Design review: a minibinder against a C-deglycosylation enzyme beta subunit

A loop methionine, its flexible, oily side chain set directly beside a histidine, marked this site on the beta subunit of a C-deglycosylation enzyme from Alphaproteobacteria. All structures and binding effects here were computed from modelled interfaces, not measured.

Target sequence: MLGKQFIELDRDRDGVTDHVAIPVFNQFLHPNHPLGWIRKLDVAIDGKSVPPERMAFVVRDQWIAFEHLASITDIWWYMHEEARIVIKGPPIPAGEHQVTCTFAVSLHVHTPNIDRDDCWPSLEQTITATLIAGTL

Starting binder, 72 residues: GPYADFNSEEEEYKAKELFNYAIVKGYRKGKKIKLNADTGQKILNVVAYYYLKGASADEIYEKAMEKAEKLQ

Predicted structure:
Amino acid sequence: MLGKQFIELDRDRDGVTDHVAIPVFNQFLHPNHPLGWIRKLDVAIDGKSVPPERMAFVVRDQWIAFEHLASITDIWWYMHEEARIVIKGPPIPAGEHQVTCTFAVSLHVHTPNIDRDDCWPSLEQTITATLIAGTL
Amino acid sequence: GPYADFNSEEEEYKAKELFNYAIVKGYRKGKKIKLNADTGQKILNVVAYYYLKGASADEIYEKAMEKAEKLQ
């Protein structure tokens, strides 16, 4: 579900890495869904949580800041498709790092006539993997 | 191993779609479903087995709920 290597990005093209990315693949039990159905996406590197304000979700060429993810109804993440969790900041030190991601993906749209609670059934998964930084 | 050996992404997609439909239908009918990554996969394996054998959506739902009950 996670890639094996961090990707270094130089988005302002000044020759210095300013973002790192975690490749992630849609292997969820809810296959095709709009990005707004991702109800939780928590990221930790070496046991330290990454603040959501440093993160964006990127699928194809669509760059979505985490704070806007819940409002997205027209950008879909397809089964087995690669996306990237992109983190603003300096490059991660070379070597192996533990990455933990917790996803909660909604299983369906809520029904308007059950109750006022919009808490649809969702599947929460925590995935831990070792990613390599600085290997070329 | 698991029962869900799909021959194509289309079969995998359809089985997962039927699984999601079955879970939501069960919730709407007030069933208690213990749902996590492990139990979800086990229920999907049942859904996929019956889907690939050509079972109706109603039979798939009933088998999914039967499995969900055993996992309580």
């Amino acid at each position: 579900m996670l890639g094996k290597q961090f990707i270094e990005l130089d988005r302002d093209r000044d020759g210095v890495t300013d973002h790192v990315a975690i490749p992630v693949f849609n292997q969820f039990l809810h296959p095709n869904h709009p990005l707004g159905w991702i109800r939780k996406l928590d990221v930790a590197i070496d046991g330290k949580s990454v603040p959501p304000e440093r993160m964006a979700f990127v699928v194809r060429d669509q760059w979505i800041a985490f704070e806007h993810l819940a409002s997205i109804t027209d950008i879909w993440w397809y089964m087995h498709e690669e996306a990237r969790i992109v983190i603003k900041g300096p490059p991660i030190p070379a070597g192996e790092h533990q990455v933990t991601c917790t996803f909660a993906v909604s299983l369906h749209v809520h029904t308007p006539n059950i109750d006022r609670d919009d808490c649809w059934p969702s599947l929460e998964q925590t995935i831990t993997a070792t990613l390599i930084a600085g290997t070329l | 191993g698991p029962y869900a050996d799909f021959n194509s992404e289309e079969e995998e997609y359809k089985a997962k779609e039927l699984f999601n439909y079955a879970i939501v239908k069960g919730y709407r009918k007030g069933k208690k479903i213990k749902l996590n990554a492990d139990t979800g996969q086990k229920i999907l394996n049942v859904v996929a087995y019956y889907y690939l054998k050509g079972a109706s959506a109603d039979e798939i739902y009933e088998k999914a709920m039967e499995k969900a009950e055993k996992l309580q």

The binder's first helix supplied most of the starting interface. Its E9, E12 and Y13 gathered around that methionine, target M79, and E12 hydrogen-bonded to target H80. Binder K16, F19 and N20 met the target loop from F28 to P31, while binder I23, V24, Y27 and R28 lay across target L107, H108, W120 and P121. A script chose the substitutions, and each variant was built on and compared with the best design so far, called the reference.

Variant 1. With Y13K and Q41F, predicted binding went down. Binder Y13 had rested against target P31, N32 and M79, whereas binder Q41 only grazed target L29. The variant could not be placed reliably on the target. Loss of the aromatic surface may have mattered, but the two substitutions were not separated.

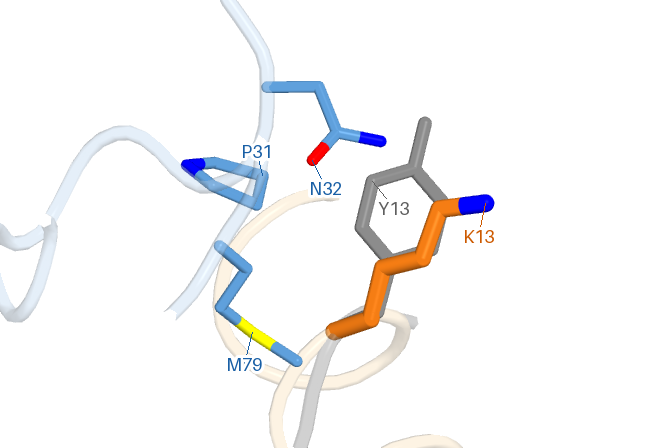
Y13K near target P31, N32 and M79, with the old side chain gray, the new one orange and target residues blue. Throughout, dashed lines are the polar contacts of just the one model drawn; a bond that most other predictions lack is treated as absent in the text.

Variant 2. The combination of N20A, Y27F and R28S was roughly neutral for computed affinity. Alanine gave up the hydrogen bonds from binder N20 to target H30 and the L29 backbone. F27 still met target P121, S28 touched target I114 instead of W120, and binder V24 gained target L107, V109 and I114. The added packing may have offset the losses, and the reference stayed.

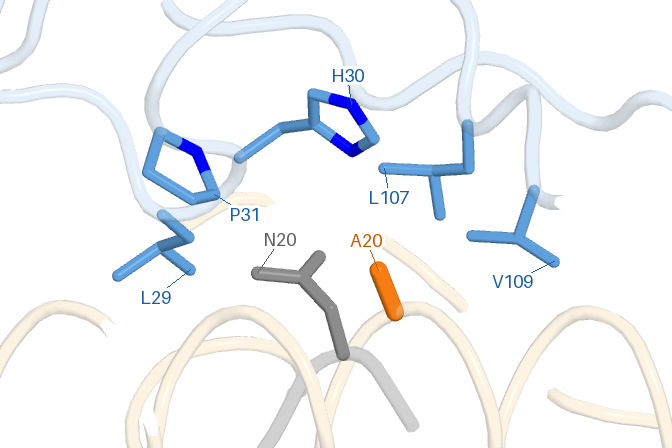
N20A beside target L29, H30, L107 and V109.

Variant 3. Under E12F, K16F and R28Q, modelled binding was far worse, and no dependable complex emerged. Binder E12 had hydrogen-bonded to target H80, and binder K16 to the backbone of target F28. Phenylalanine can make neither bond, which offered a plausible explanation.

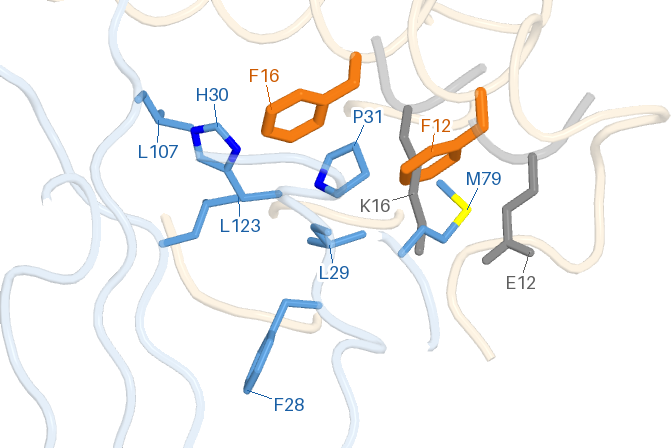
K16F and E12F with target F28, L29, P31 and M79.

Variant 4. Per the model, Y13R with A37V probably left affinity about the same, and neither was kept. Arginine retained target P31 and M79 but not N32, perhaps because its long stem and flat end partly replaced the ring. Valine met target Q125 as alanine had. Binder N20 lost its bond to the target L29 backbone at no evident net cost.

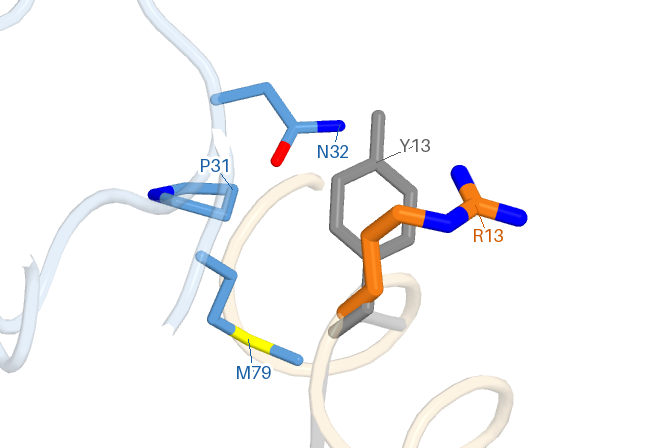
Y13R next to target P31, N32 and M79.

Variant 5. E9L, E12G and V24L yielded a far looser predicted binder, with no trustworthy placement. Both glutamates had lain against target M79 and H80, and the valine against target H108 and W120. Glycine removed a hydrogen-bonding side chain and tends to destabilize helices, although either leucine could also have contributed.

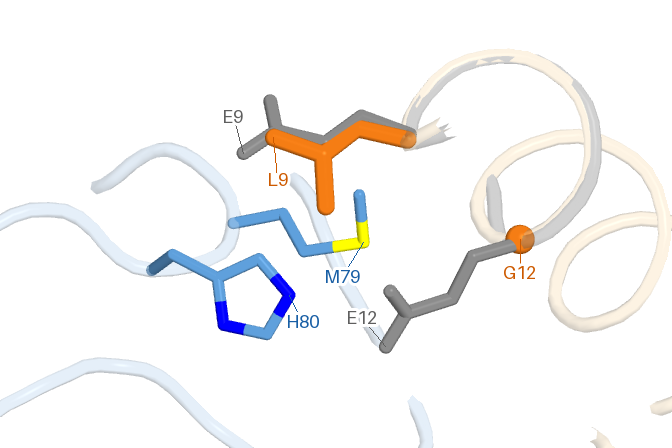
E9L and E12G laid onto the earlier design's pose, by target M79 and H80.

Variant 6. With E12A, F19L and R28F, expected binding fell sharply. The original residues had contacted target M79 and H80, L29, and W120, respectively, and the new arrangement was uncertain. Alanine suits a helix, so the repeated decline suggested a need for the E12 side chain itself, without isolating it.

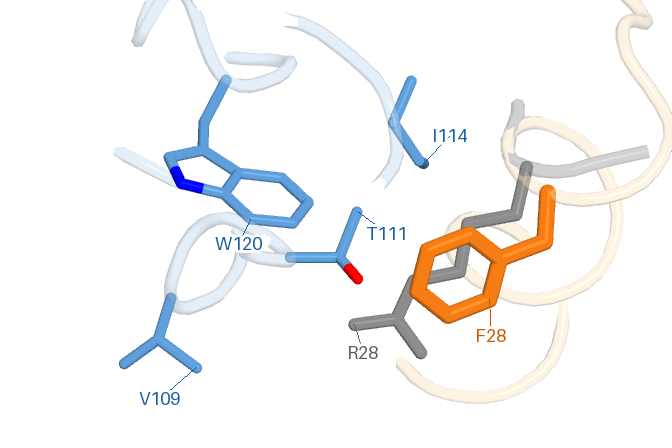
R28F laid onto the earlier design's pose, near target V109, I114 and W120.

Variant 7. E9W, E17M and F19T together enhanced predicted affinity greatly. W9 lay against target M79 and hydrogen-bonded to its backbone, as an indole NH can. M17 reached target P31 and V109, where glutamate had made no lasting contact, and T19 stayed on target L29. Binder V24 and L35 also gained target L107, and binder L44 gained target L29. Better coverage of these nonpolar side chains probably helped, though the credit could not be divided. This variant became the reference.

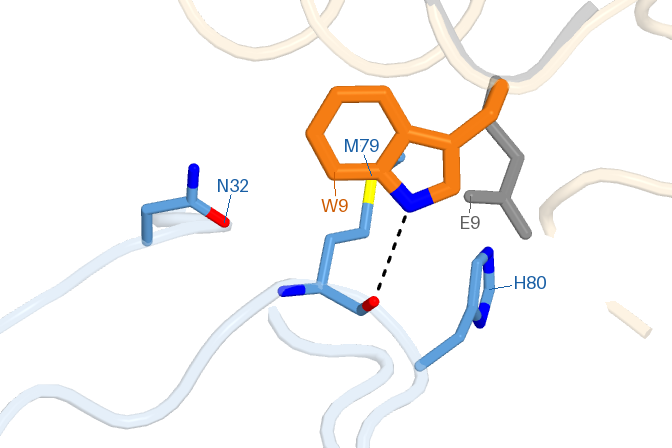
E9W beside target N32, M79 and H80.

Variant 8. Under E12A and R28E, computed binding was far worse, and the binder's position could not be established. Binder R28 had only brushed target W120, while binder E12 had touched target M79 and bonded to H80. Losing E12 seemed the likelier cause, although the charge reversal at position 28 remained a candidate.

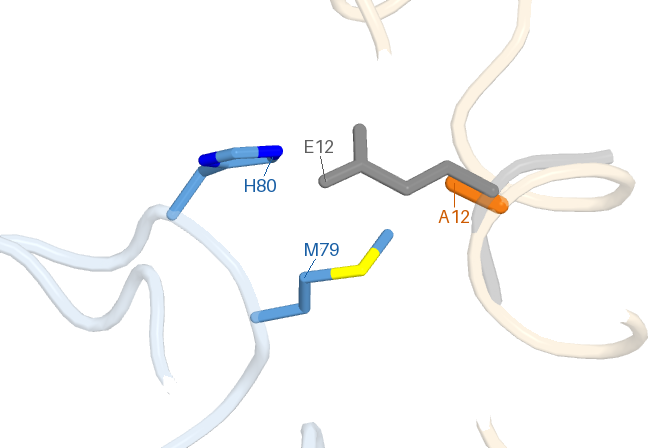
E12A laid onto the earlier design's pose, with target M79 and H80.

Variant 9. Per the model, Y13H, N36Y and A37E probably lowered affinity a great deal. H13 kept target P31 and M79 but lost N32, Y36 remained peripheral, and E37 touched target Q125 and T126. Binder W9 gained target H80 but lost its bond to the M79 backbone, and binder L35 left target L107. Since variant 4 had tolerated losing target N32, these indirect changes may have mattered more.

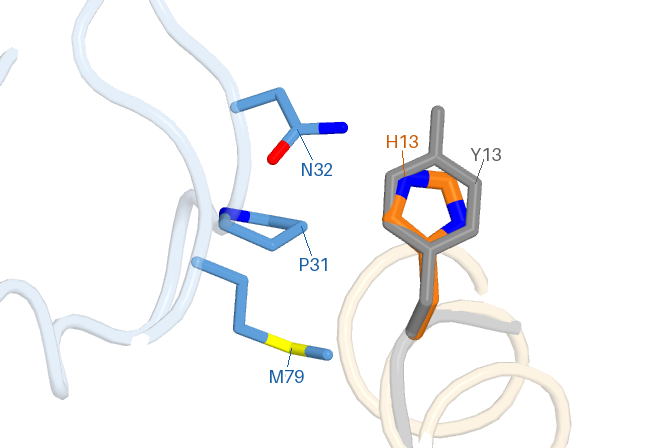
Y13H with target P31, N32 and M79.

Variant 10. Y13I and L44I yielded a much looser binder in the prediction. I44 still met target L29, and I13 kept target P31 and M79 without N32. Binder W9 again traded its backbone bond for contact with target H80, binder E12 lost its packing against that histidine, and binder N20 lost its bond to target L29. A shorter residue at position 13 may have unsettled its neighbors.

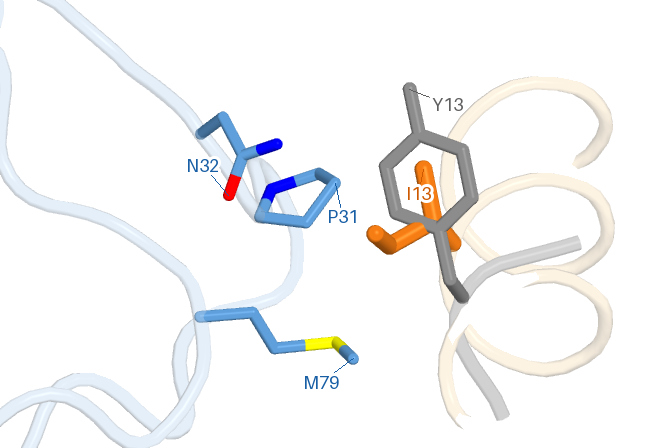
Y13I near target P31, N32 and M79.

Variant 11. With Y3I and K16M, predicted binding dropped steeply, leaving no credible bound structure. Binder Y3 had leaned on target H80. Methionine resembles the lysine stem that had lain along target L29 and P31, but lacks the amino group that bonded to the target F28 backbone. That missing donor was a plausible cause.

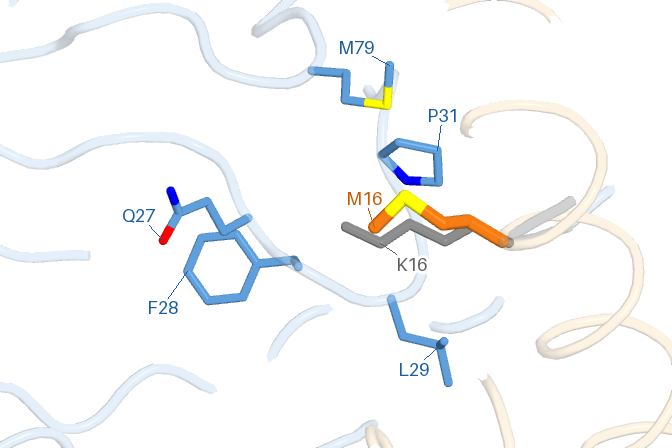
K16M beside target F28, L29 and P31.

Variant 12. N20T with K70E enhanced modelled affinity, and the pair was carried into the new reference. Threonine kept target H30 and L107 but gave up the bond to the L29 backbone. Binder M17 lost target V109, and binder L35 lost target L107. Position 70, in the binder's third helix, had no persistent target contact before or after. The contacts did not explain the gain.

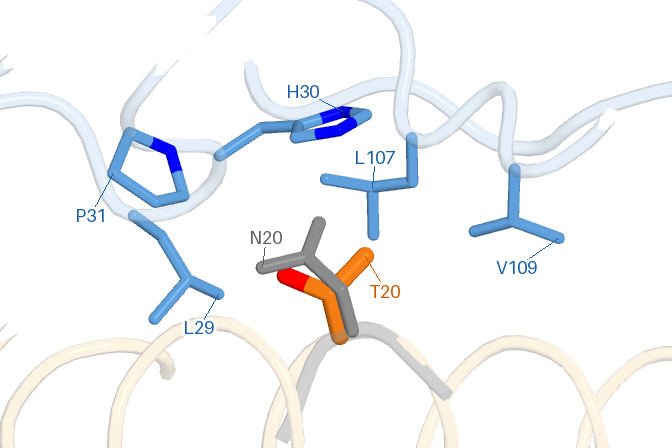
N20T among target L29, H30 and L107.

Variant 13. Under K16M, R28V and A37I, predicted binding was far worse, and the complex was too uncertain to read. The replaced residues had met the target's F28 loop, W120 and Q125, respectively. Positions 28 and 37 had accepted other substitutions earlier, so suspicion fell mainly on the lost lysine.

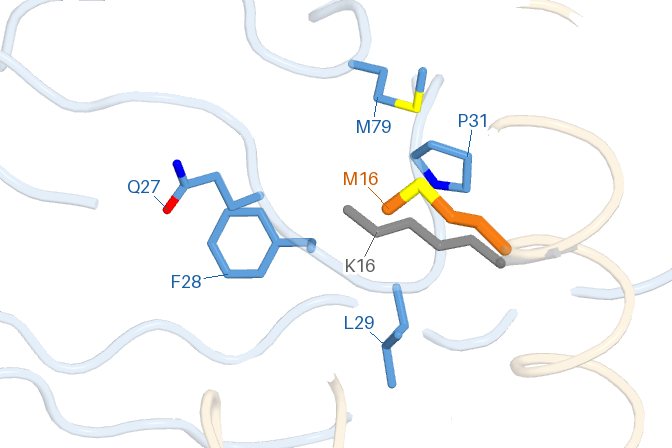
K16M with target F28, L29, P31 and M79.

Variant 14. Per the model, Y3A with W9Y probably made little difference to affinity, and the reference stayed. A3 no longer reached target H80. Y9 touched that histidine, lost target N32, and preserved both the packing and the backbone bond at target M79. Tyrosine, another aromatic hydrogen-bond donor, apparently could stand in for tryptophan.

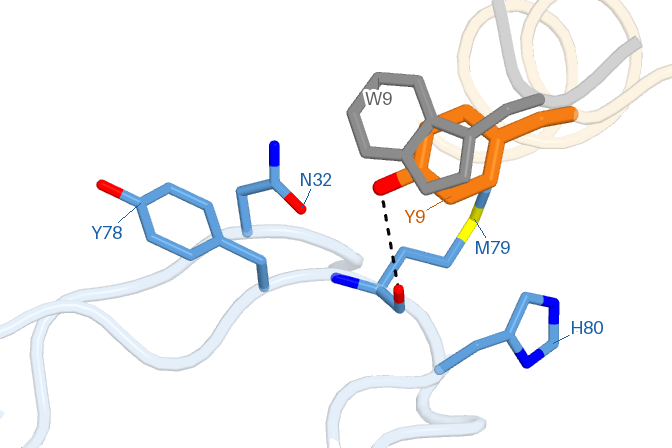
W9Y near target N32, M79 and H80.

Variant 15. K16T, V24L and Y27R yielded a far looser computed binder whose placement was unresolved. Threonine was probably too short to reach the target F28 backbone as lysine had. Binder V24 had fitted among target L107, V109, W120 and P121, with binder Y27 also on that proline, so added bulk or charge there might have compounded the loss.

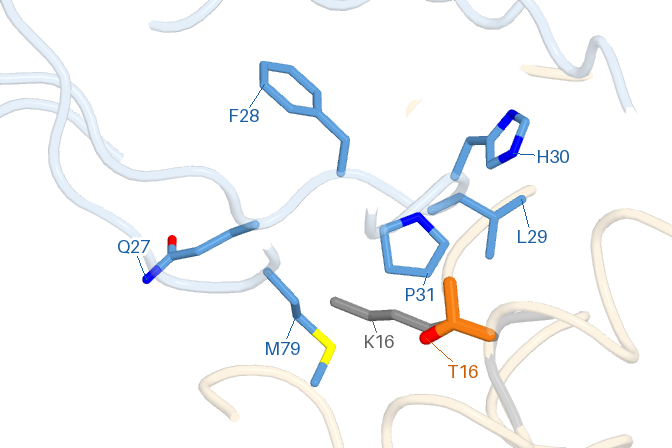
K16T laid onto the earlier design's pose, by target F28, L29 and P31.

Variant 16. With E12D, Y21V and R28E, modelled binding went down a long way. The shorter D12 still hydrogen-bonded to target H80 but no longer packed against it. V21 lost the tyrosine's contact with target V109, while E28 stayed on target W120. Binder K16 lost its bond to the target F28 backbone, although binder T20 gained one to that of target L29. Keeping an acid at position 12 was evidently not sufficient in this combination.

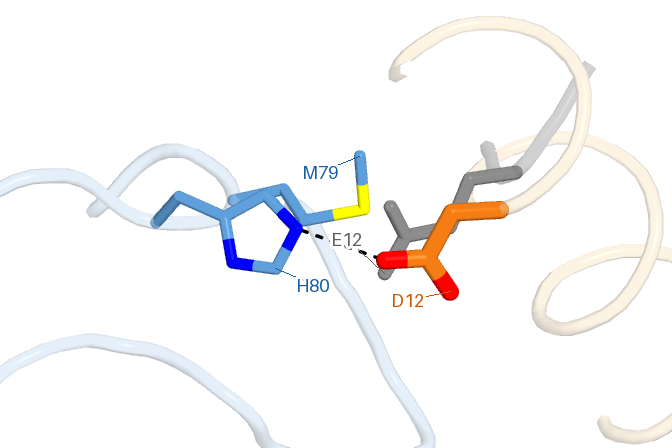
E12D beside target M79 and H80.

Variant 17. Y3A, W9Y and K42E were together about neutral for predicted affinity and were not kept. Y9 again bonded to the target M79 backbone, and A3 lost target H80. Binder position 42 made no consistent contact with either charge, and comparison with variant 14 suggested that K42E mattered little.

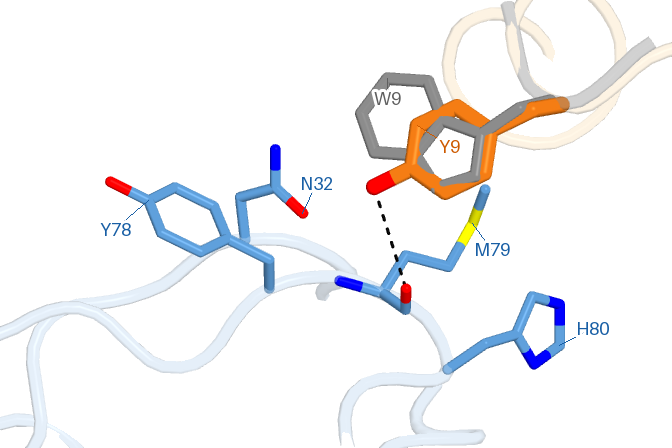
W9Y with target N32, Y78, M79 and H80.

Variant 18. Under K16H and L35K, expected binding was far worse, with no reliable geometry to inspect. Histidine can donate a hydrogen bond, but it is shorter than lysine and usually uncharged, so it may have served the target F28 backbone poorly. L35K also put a charge where leucine had made a nonpolar contact with target L123.

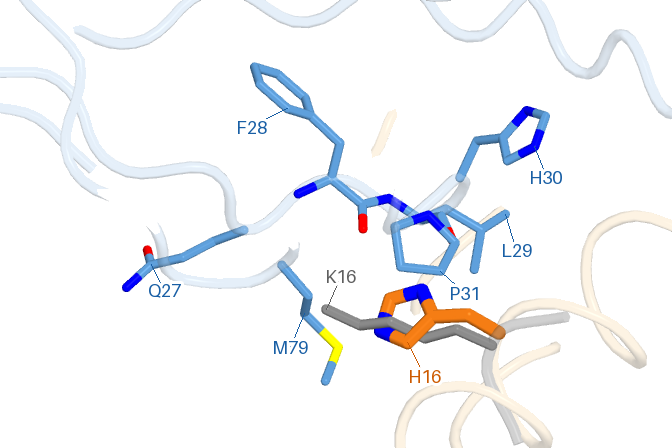
K16H laid onto the earlier design's pose, near target F28, L29 and P31.

Variant 19. Per the model, E12V, K16L and N36Y probably reduced affinity severely, and the binder found no convincing position. Binder N36 had only skimmed target L123 and E124. The likelier cause was that valine and leucine could not replace the hydrogen bonds to target H80 and the F28 backbone.

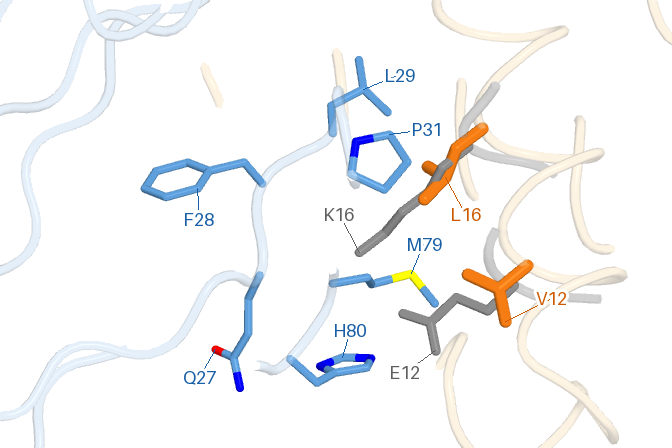
K16L and E12V laid onto the earlier design's pose, with target F28, L29, M79 and H80.

The best design was variant 12, which carried E9W, E17M, F19T, N20T and K70E. Its predicted binding was far better than that of the start, and its interface was modelled with confidence.

Final sequence: GPYADFNSWEEEYKAKMLTTYAIVKGYRKGKKIKLNADTGQKILNVVAYYYLKGASADEIYEKAMEKAEELQ

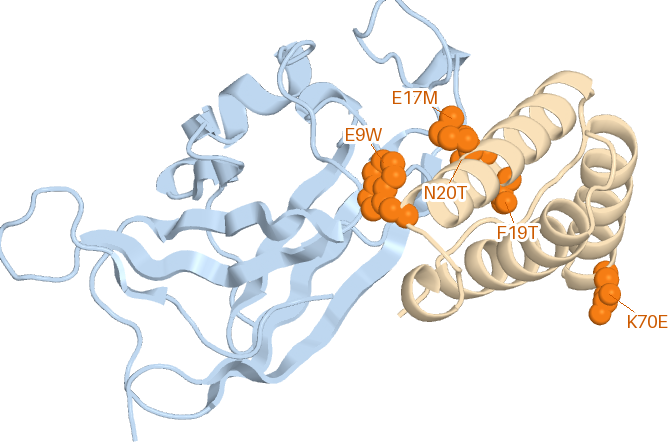
The whole final complex, with the target pale blue, the binder pale orange and side chains that differ from the start as orange spheres.

The predictions favored a helix presenting glutamate at position 12 to target H80 and lysine at position 16 to the target F28 backbone. Every variant that replaced either fared far worse, though always alongside other substitutions. Around target M79, they favored an aromatic hydrogen-bond donor at binder position 9, either tryptophan or tyrosine, with tyrosine at 13. Arginine at 13 was tolerated in the starting background, whereas variants with lysine, histidine or isoleucine there lost ground.

Farther along, the favored surface was largely nonpolar: binder M17 on target P31, Y21 on target V109, I23 and V24 on target L107, and an aromatic residue at 27 on target P121. Small threonines at binder positions 19 and 20 fitted against target L29 and H30, and binder L35 and L44 covered target L123 and L29. The hydrogen bonds of binder N20 appeared dispensable, and binder positions 3, 28, 37 and 42 each accepted at least one alternative. The predictions argued chiefly against shortening binder E12 or K16, making either hydrophobic, or disturbing the bond from position 9 to the target M79 backbone.